The starting design was a 116-residue nanobody that sat against a bacterial DUF3892 domain-containing protein, touching it with all three CDRs and part of its framework. All structures and binding changes described here came from computer predictions, with nothing measured at the bench. Residues are numbered sequentially along each chain, not by an antibody scheme.

Target sequence: MADRPVRQTGKDRDGDITSLADEGQRWSPIPKWRAIQDIENGSHTYYVPWLSGRTEIRVITTATGAKHLRTDRDATTRNNLEDLPNP

Starting nanobody: QVQLQESGGGLVQAGGSLRLSCAASGNTSSIYEMGWYRQAPGKEREFVAGIAGRLKFYADSVKGRFTISRDNAKNTVYLQMNSLKPEDTAVYYCAALLRTSPDIYWGQGTQVTVSS

The two are predicted to dock like this:
Amino acid sequence: MADRPVRQTGKDRDGDITSLADEGQRWSPIPKWRAIQDIENGSHTYYVPWLSGRTEIRVITTATGAKHLRTDRDATTRNNLEDLPNP
Amino acid sequence: QVQLQESGGGLVQAGGSLRLSCAASGNTSSIYEMGWYRQAPGKEREFVAGIAGRLKFYADSVKGRFTISRDNAKNTVYLQMNSLKPEDTAVYYCAALLRTSPDIYWGQGTQVTVSS
Repeated sequence: MADRPVRQTGKDRDGDITSLADEGQRWSPIPKWRAIQDIENGSHTYYVPWLSGRTEIRVITTATGAKHLRTDRDATTRNNLEDLPNP
Repeated sequence: QVQLQESGGGLVQAGGSLRLSCAASGNTSSIYEMGWYRQAPGKEREFVAGIAGRLKFYADSVKGRFTISRDNAKNTVYLQMNSLKPEDTAVYYCAALLRTSPDIYWGQGTQVTVSS
């Protein structure tokens, strides 16, 4: 199990996350669907480093069964992955 | 690399206000988060506030009293410190995370002293 810092995200034209990245790392970039598999089967963990500490990246499943990657921070419901720079 | 330059520290009475500034230079396009830590005598350096794009973060001890902001044209981050308490006395360090490095980059620090 590898613990992977994420400093960039890929996004489609609607702003939805398509990939996770950390420039220079051999695993990077990784498409969203593989990152979801890694998290769900326990193969790897993904996190975002901040000055205040780190936030974990989680899989959220909607009522229709669609899966998304999110971080949650105290006092916010916004998905902070959207605010990371592009690779 | 990046260089960080703080200013605005000083001596202020309890209940007063100060505004700290941190100007970034060098490879500023790689900066992903800027913010402030502080270190009181005999204590470990602690996080105060951070700003990354639209996101702002605050330590619980300063929420409602301190406000972080950014002037993108100047690559400068500000910390507005209101309702200052003697407990806020510390050296305040500007800090940056780069998207290309795991290291925190530090400024030289600026002294803030709050007298009762």

The interface centered on the target's W50 and L51. The nanobody's Y32, E33, A52, L55, F57 and L97 lay against W50, while its E33, Y37, F47, A95, L97 and I104 surrounded L51. Hydrogen bonds ran from Y32 to the backbone of target P49, and from E33 and Y37 to that of L51. In CDR2, R54 formed a salt bridge with target D83 but also lay near the like-charged R78. In CDR3, R99 reached target Q8 and P85. This design served as the first lead, and each mutant was made from, and compared with, the current lead.

L97G, in CDR3, gave a lower predicted affinity. The leucine had rested on both W50 and L51 of the target, and with glycine the nanobody could not be placed reliably. Removing the side chain probably left a gap in the hydrophobic center and may have loosened the loop.

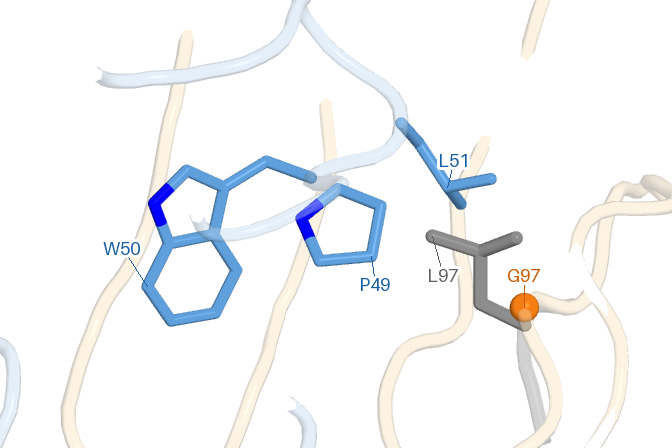
L97G near target P49, W50 and L51, with the old side chain in gray, the new one in orange and target residues in blue. Dashes in these pictures mark polar contacts in a single prediction; only those that persist from model to model count as bonds in the text.

R99K, also in CDR3, left predicted affinity about the same. Arginine had leaned on target P85 and hydrogen-bonded to Q8 through its backbone, whereas lysine made a backbone hydrogen bond to R7. The retained charge and main-chain bonding may explain the tolerance. The lead kept R99.

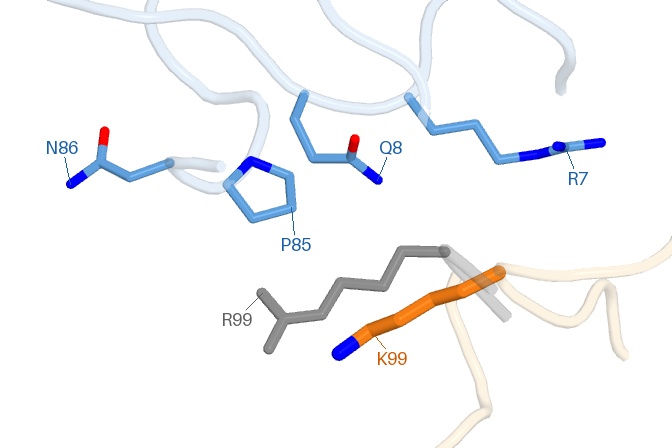
R99K with target R7, Q8, P85 and N86.

The CDR1 mutant G35L was predicted to bind far more weakly. The glycine had only grazed target L51, and the mutant had no dependable binding pose. Because position 35 lay among the residues surrounding L51, a leucine there probably took up space that the target's side chain needed.

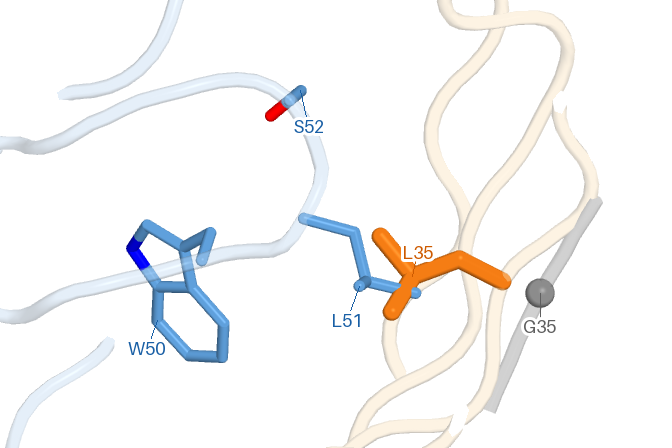
G35L laid onto the earlier design's pose, with target W50, L51 and S52.

Combining F57Q in CDR2 with L97W in CDR3 was predicted to diminish binding greatly. Both original residues had touched target W50, and L97 had also touched L51. No convincing complex emerged for the mutant. Glutamine removed an aromatic surface and tryptophan may have crowded the center, but their effects could not be separated.

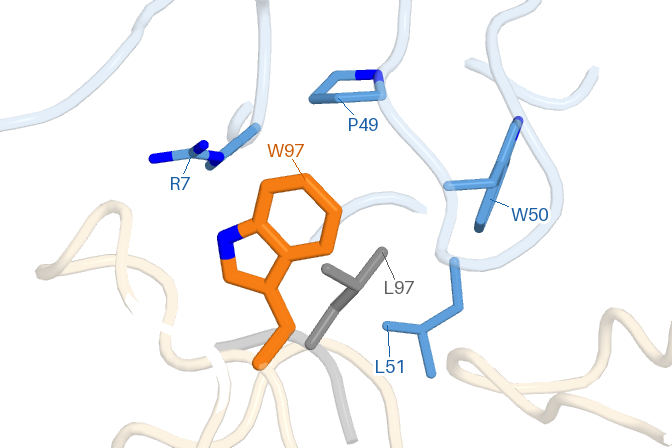
L97W with target R7, P49, W50 and L51.

With A52L, in CDR2, predicted affinity was higher. Leucine lay against target W50 as alanine had, but offered the indole ring more hydrophobic surface, a plausible source of the gain. The surrounding interface shifted too. The nanobody's E33 gained a salt bridge to target R73, and the backbones of L98 and R99 hydrogen-bonded to target R7. Y32 and E33 came away from W50, and R54 no longer sat near target R78. This mutant became the current lead.

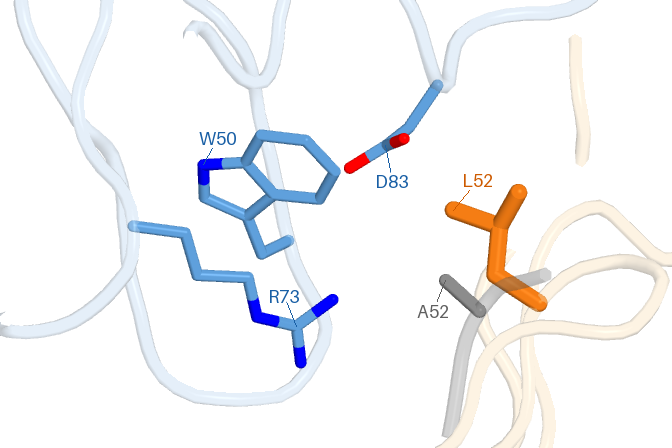
A52L with target W50, R73 and D83.

L98Y, in CDR3, lowered predicted affinity. The backbone hydrogen bond from position 98 to target R7 gave way to a glancing contact, and the nanobody's Y32 lost both its contact with R7 and its hydrogen bond to P49. The larger ring may have altered how CDR3 sat beside CDR1, disturbing both loops.

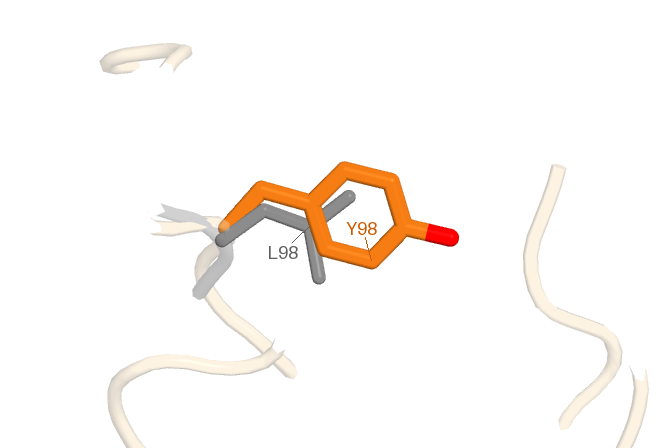
L98Y, with no target residue close enough to be drawn.

L52K was predicted to weaken binding sharply. The leucine had covered part of target W50, and with lysine the binding pose became uncertain. Lysine has a long aliphatic stem, but its charged tip was probably costly to accommodate beside the indole and near the target's positive R73.

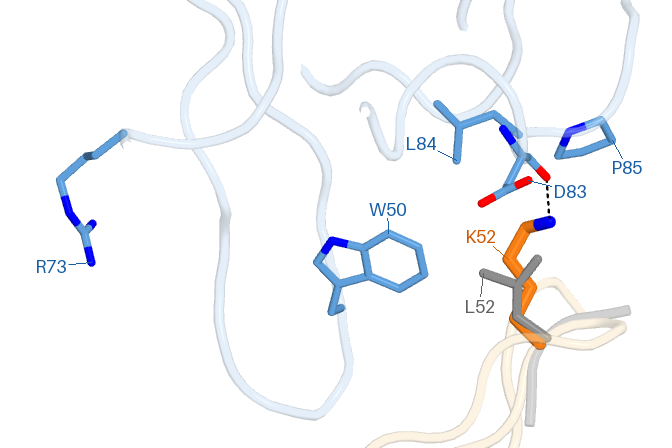
L52K with target W50, R73, D83, L84 and P85.

The CDR1 substitution E33Q made little difference to predicted affinity. Glutamine gave up the salt bridge to target R73, but kept the hydrogen bond to the L51 backbone, added one to the P49 backbone and touched W50. The nanobody's L55 and F57 also returned to W50 and Y32 met P49, while A95 left L51. These exchanges apparently balanced, suggesting that the negative charge was dispensable. The lead retained E33.

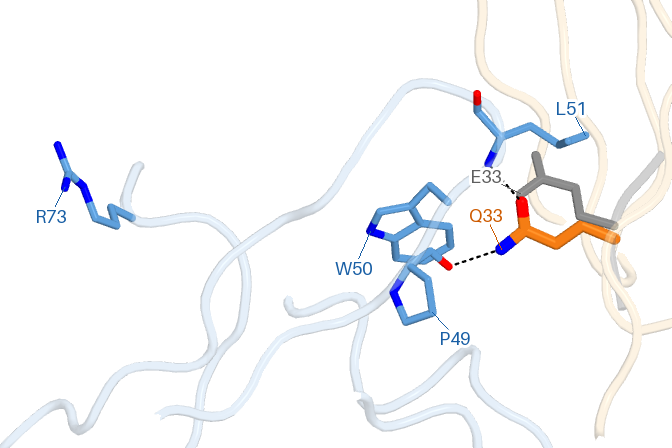
E33Q with target P49, W50, L51 and R73.

The double mutant G35D and F57S had a much lower predicted affinity. In the current lead, G35 lay just within reach of target L51 and F57 rested on R73, but the mutant could not be docked with confidence. A carboxylate beside the hydrophobic L51 and the loss of the ring at 57 were both plausible causes, and neither was tested alone.

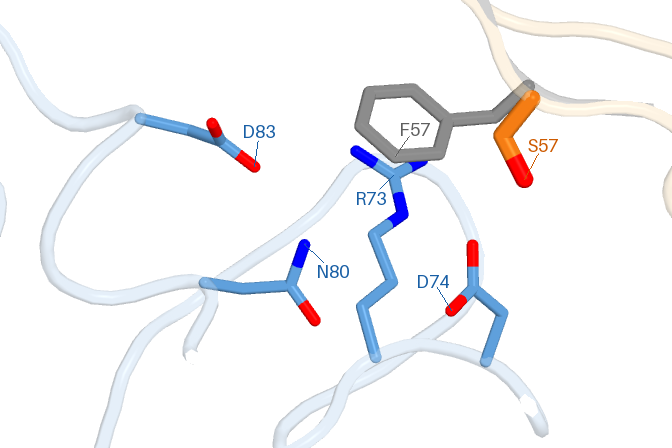
F57S laid onto the earlier design's pose, with target R73, D74, N80 and D83.

Y32F, in CDR1, was predicted to boost binding. Removing the hydroxyl cost the hydrogen bond to the backbone of target P49, yet the ring stayed against R7 and L84 and now reached P85. This patch of leucine, proline and arginine side chains seemed to suit a nonpolar group, and the hydrogen bond may not have repaid the cost of taking the hydroxyl out of water. Y32F was carried forward into the current lead.

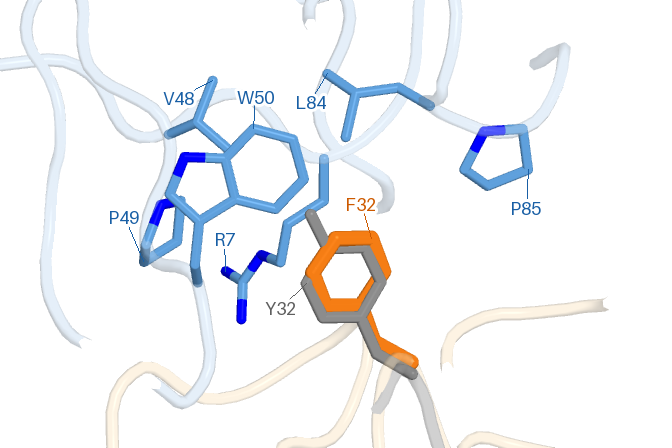
Y32F with target R7, V48, P49, W50, L84 and P85.

Predicted affinity was essentially unchanged by M34L in CDR1. Methionine and leucine each only brushed target L51. This side chain usually points into the core of a nanobody, so a conservative hydrophobic swap would be expected to alter the interface little. It was not adopted.

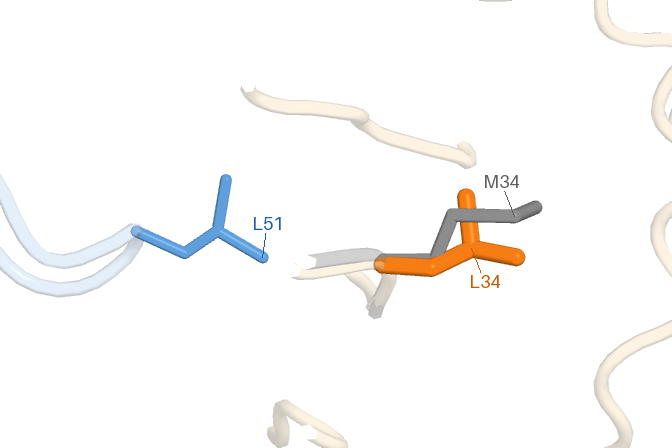
M34L with target L51.

The L52N mutant was predicted to bind much more weakly. Where leucine had sat firmly on target W50, asparagine made only marginal contact with W50 and D83. Although similar in size, the polar amide was presumably a poor cover for the indole. Together with the alanine and lysine results, this pointed to a preference for a nonpolar side chain of moderate size.

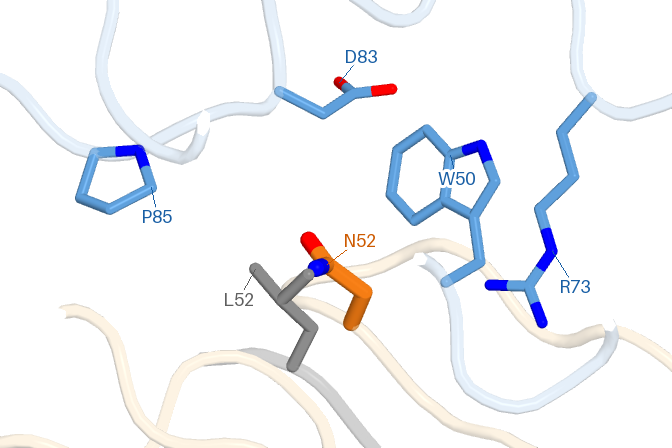
L52N with target W50, R73, D83 and P85.

L55A in CDR2, together with S101G in CDR3, gave a much higher predicted affinity. Alanine still touched target D83, and glycine kept the backbone hydrogen bond that serine had made to R7. The nanobody's F57 gained a contact with target D74. Trimming position 55 may have let CDR2 settle closer, and glycine may have eased the turn of CDR3, but the modest contact changes did not account for so large a gain. Neither substitution could be credited alone, and both entered the current lead.

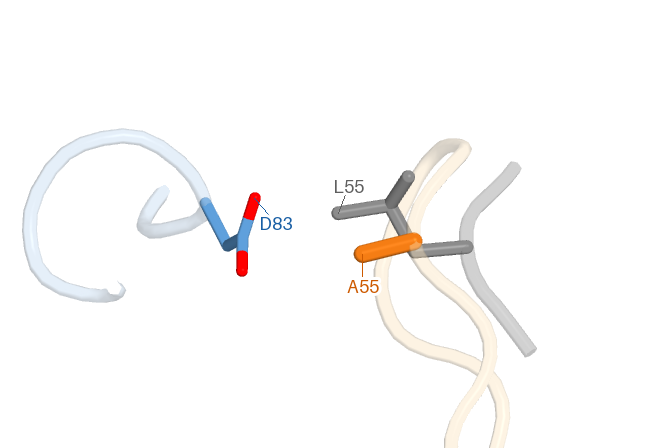
L55A with target D83.

F57Y had no clear effect on predicted affinity. Phenylalanine had spanned target R73, D74 and D83. Tyrosine stayed on R73 and exchanged the other contacts for a hydrogen bond to D83, apparently an even trade. Either ring could lie along the arginine, and the lead kept F57.

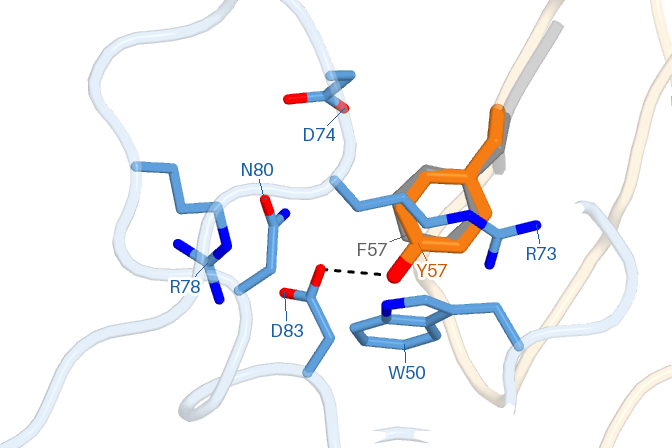
F57Y with target W50, R73, D74, R78, N80 and D83.

Predicted affinity fell steeply when F57Q was paired with G101W. Glutamine remained against target R73 and hydrogen-bonded to it and to target S52, but no longer lay on D74 or D83. Tryptophan preserved the backbone bond from position 101 to target R7. The new hydrogen bonds did not rescue the mutant, though the loss could have come from the missing ring at 57, the added bulk at 101, or both.

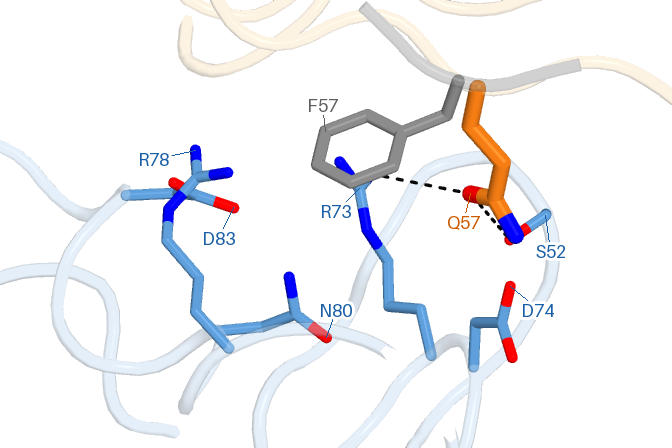
F57Q with target S52, R73, D74, R78, N80 and D83.

On its own, F57L was predicted to diminish binding greatly. Leucine reached only R73 of the target, losing D74 and D83, and in CDR3 the backbone bond from L98 to target R7 disappeared. Since tyrosine had been tolerated, hydrophobicity alone seemed insufficient here. The position probably needed the reach and flat face of an aromatic ring, which can interact favorably with arginine's positive charge.

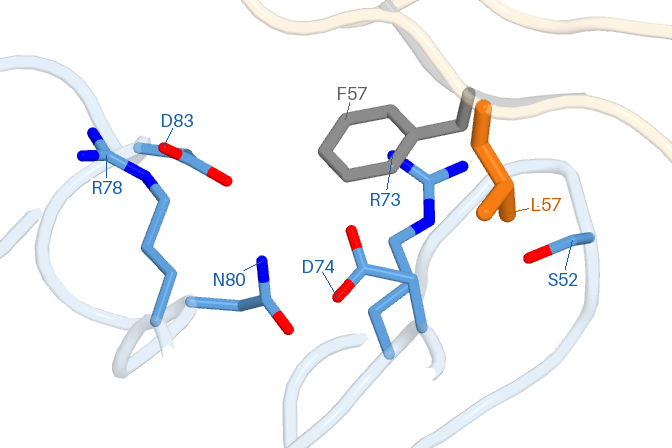
F57L with target S52, R73, D74, R78, N80 and D83.

The F32I mutant was predicted to bind about as tightly as the current lead. Isoleucine kept target P85 but let go of R7 and L84. CDR3 adjusted as well: L98 and R99 lost their backbone bonds to R7, while R99 settled on target Q8 and hydrogen-bonded to Q8 and the N86 backbone. That rearrangement may have compensated for the smaller side chain. F32 stayed in the lead.

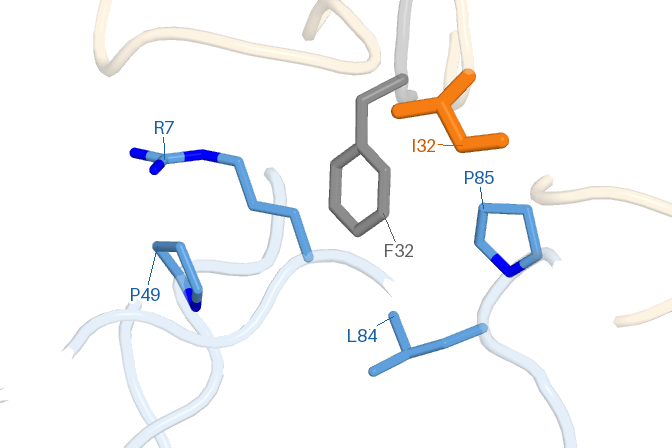
F32I with target R7, P49, L84 and P85.

G101P reduced predicted affinity. Glycine's backbone had hydrogen-bonded to target R7, whereas proline made no consistent contact, and the neighboring T100 came off target E23. Serine, glycine and tryptophan had all supported the R7 bond, so the likely cause was proline's restricted backbone, which also lacks an amide hydrogen to donate.

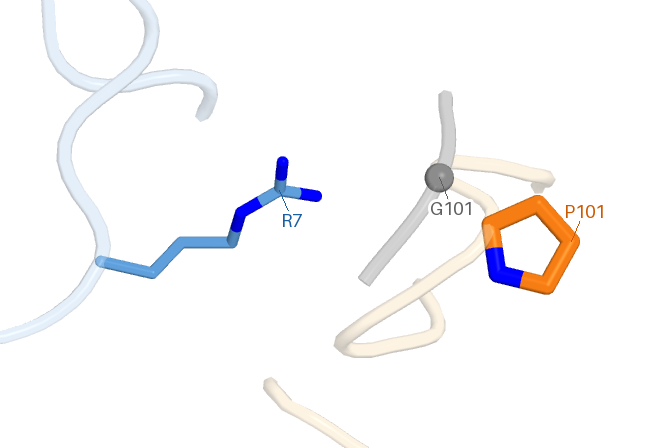
G101P with target R7.

For E33I, predicted affinity was far lower. Isoleucine lay against target W50 and L51 but could form neither the hydrogen bond to the L51 backbone nor the salt bridge to R73. Nearby, the nanobody's A95 left L51, L97 left W50 and F57 lost D74, although F57 picked up W50 and R99 met Q8. Because glutamine had managed without the salt bridge, the missing hydrogen bond was the likelier cause, perhaps compounded by isoleucine's branched shape.

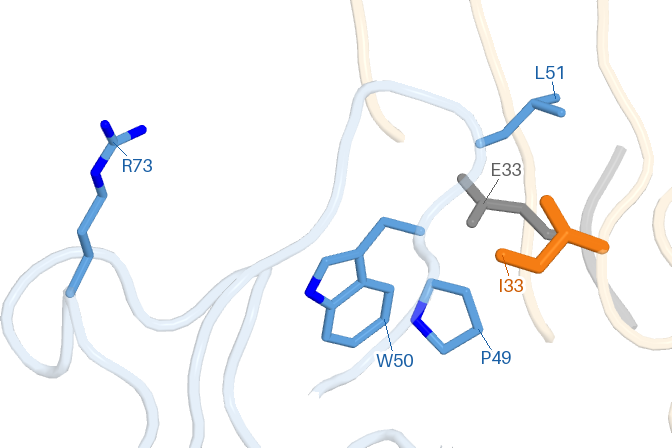
E33I with target P49, W50, L51 and R73.

The best design overall carried Y32F, A52L, L55A and S101G. It was predicted to bind far more tightly than the starting nanobody, and its interface was modelled with confidence.

Final nanobody: QVQLQESGGGLVQAGGSLRLSCAASGNTSSIFEMGWYRQAPGKEREFVAGILGRAKFYADSVKGRFTISRDNAKNTVYLQMNSLKPEDTAVYYCAALLRTGPDIYWGQGTQVTVSS

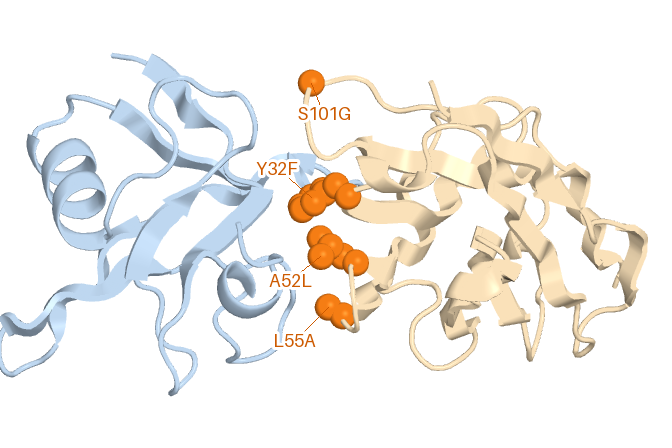
The whole final complex, with the target in pale blue, the nanobody in pale orange and the side chains that differ from the start as orange spheres.

Taken together, the predictions favored a close hydrophobic fit around the target's W50 and L51. Leucines at nanobody positions 52 and 97 covered W50, while Y37, F47, A95, L97 and I104 enclosed L51, with glycine at 35 apparently leaving it room. Within this patch, position 33 needed a polar side chain, glutamate or glutamine, able to hydrogen-bond to the L51 backbone. On the flanks, the target's R73 and D83 were best met by phenylalanine or tyrosine at 57, and the surface around P85 by a nonpolar phenylalanine or isoleucine at 32. CDR3 held target R7 through backbone bonds from positions 98, 99 and 101, and small residues at 55 and 101 were favored as a pair.

The predictions argued against charged or polar side chains at 52, added bulk at 35, removal of the side chain at 97, a nonpolar replacement at 33 and loss of the aromatic ring at 57. They also disfavored tyrosine at 98 and proline at 101, both of which disrupted the backbone bonding between CDR3 and the target's R7.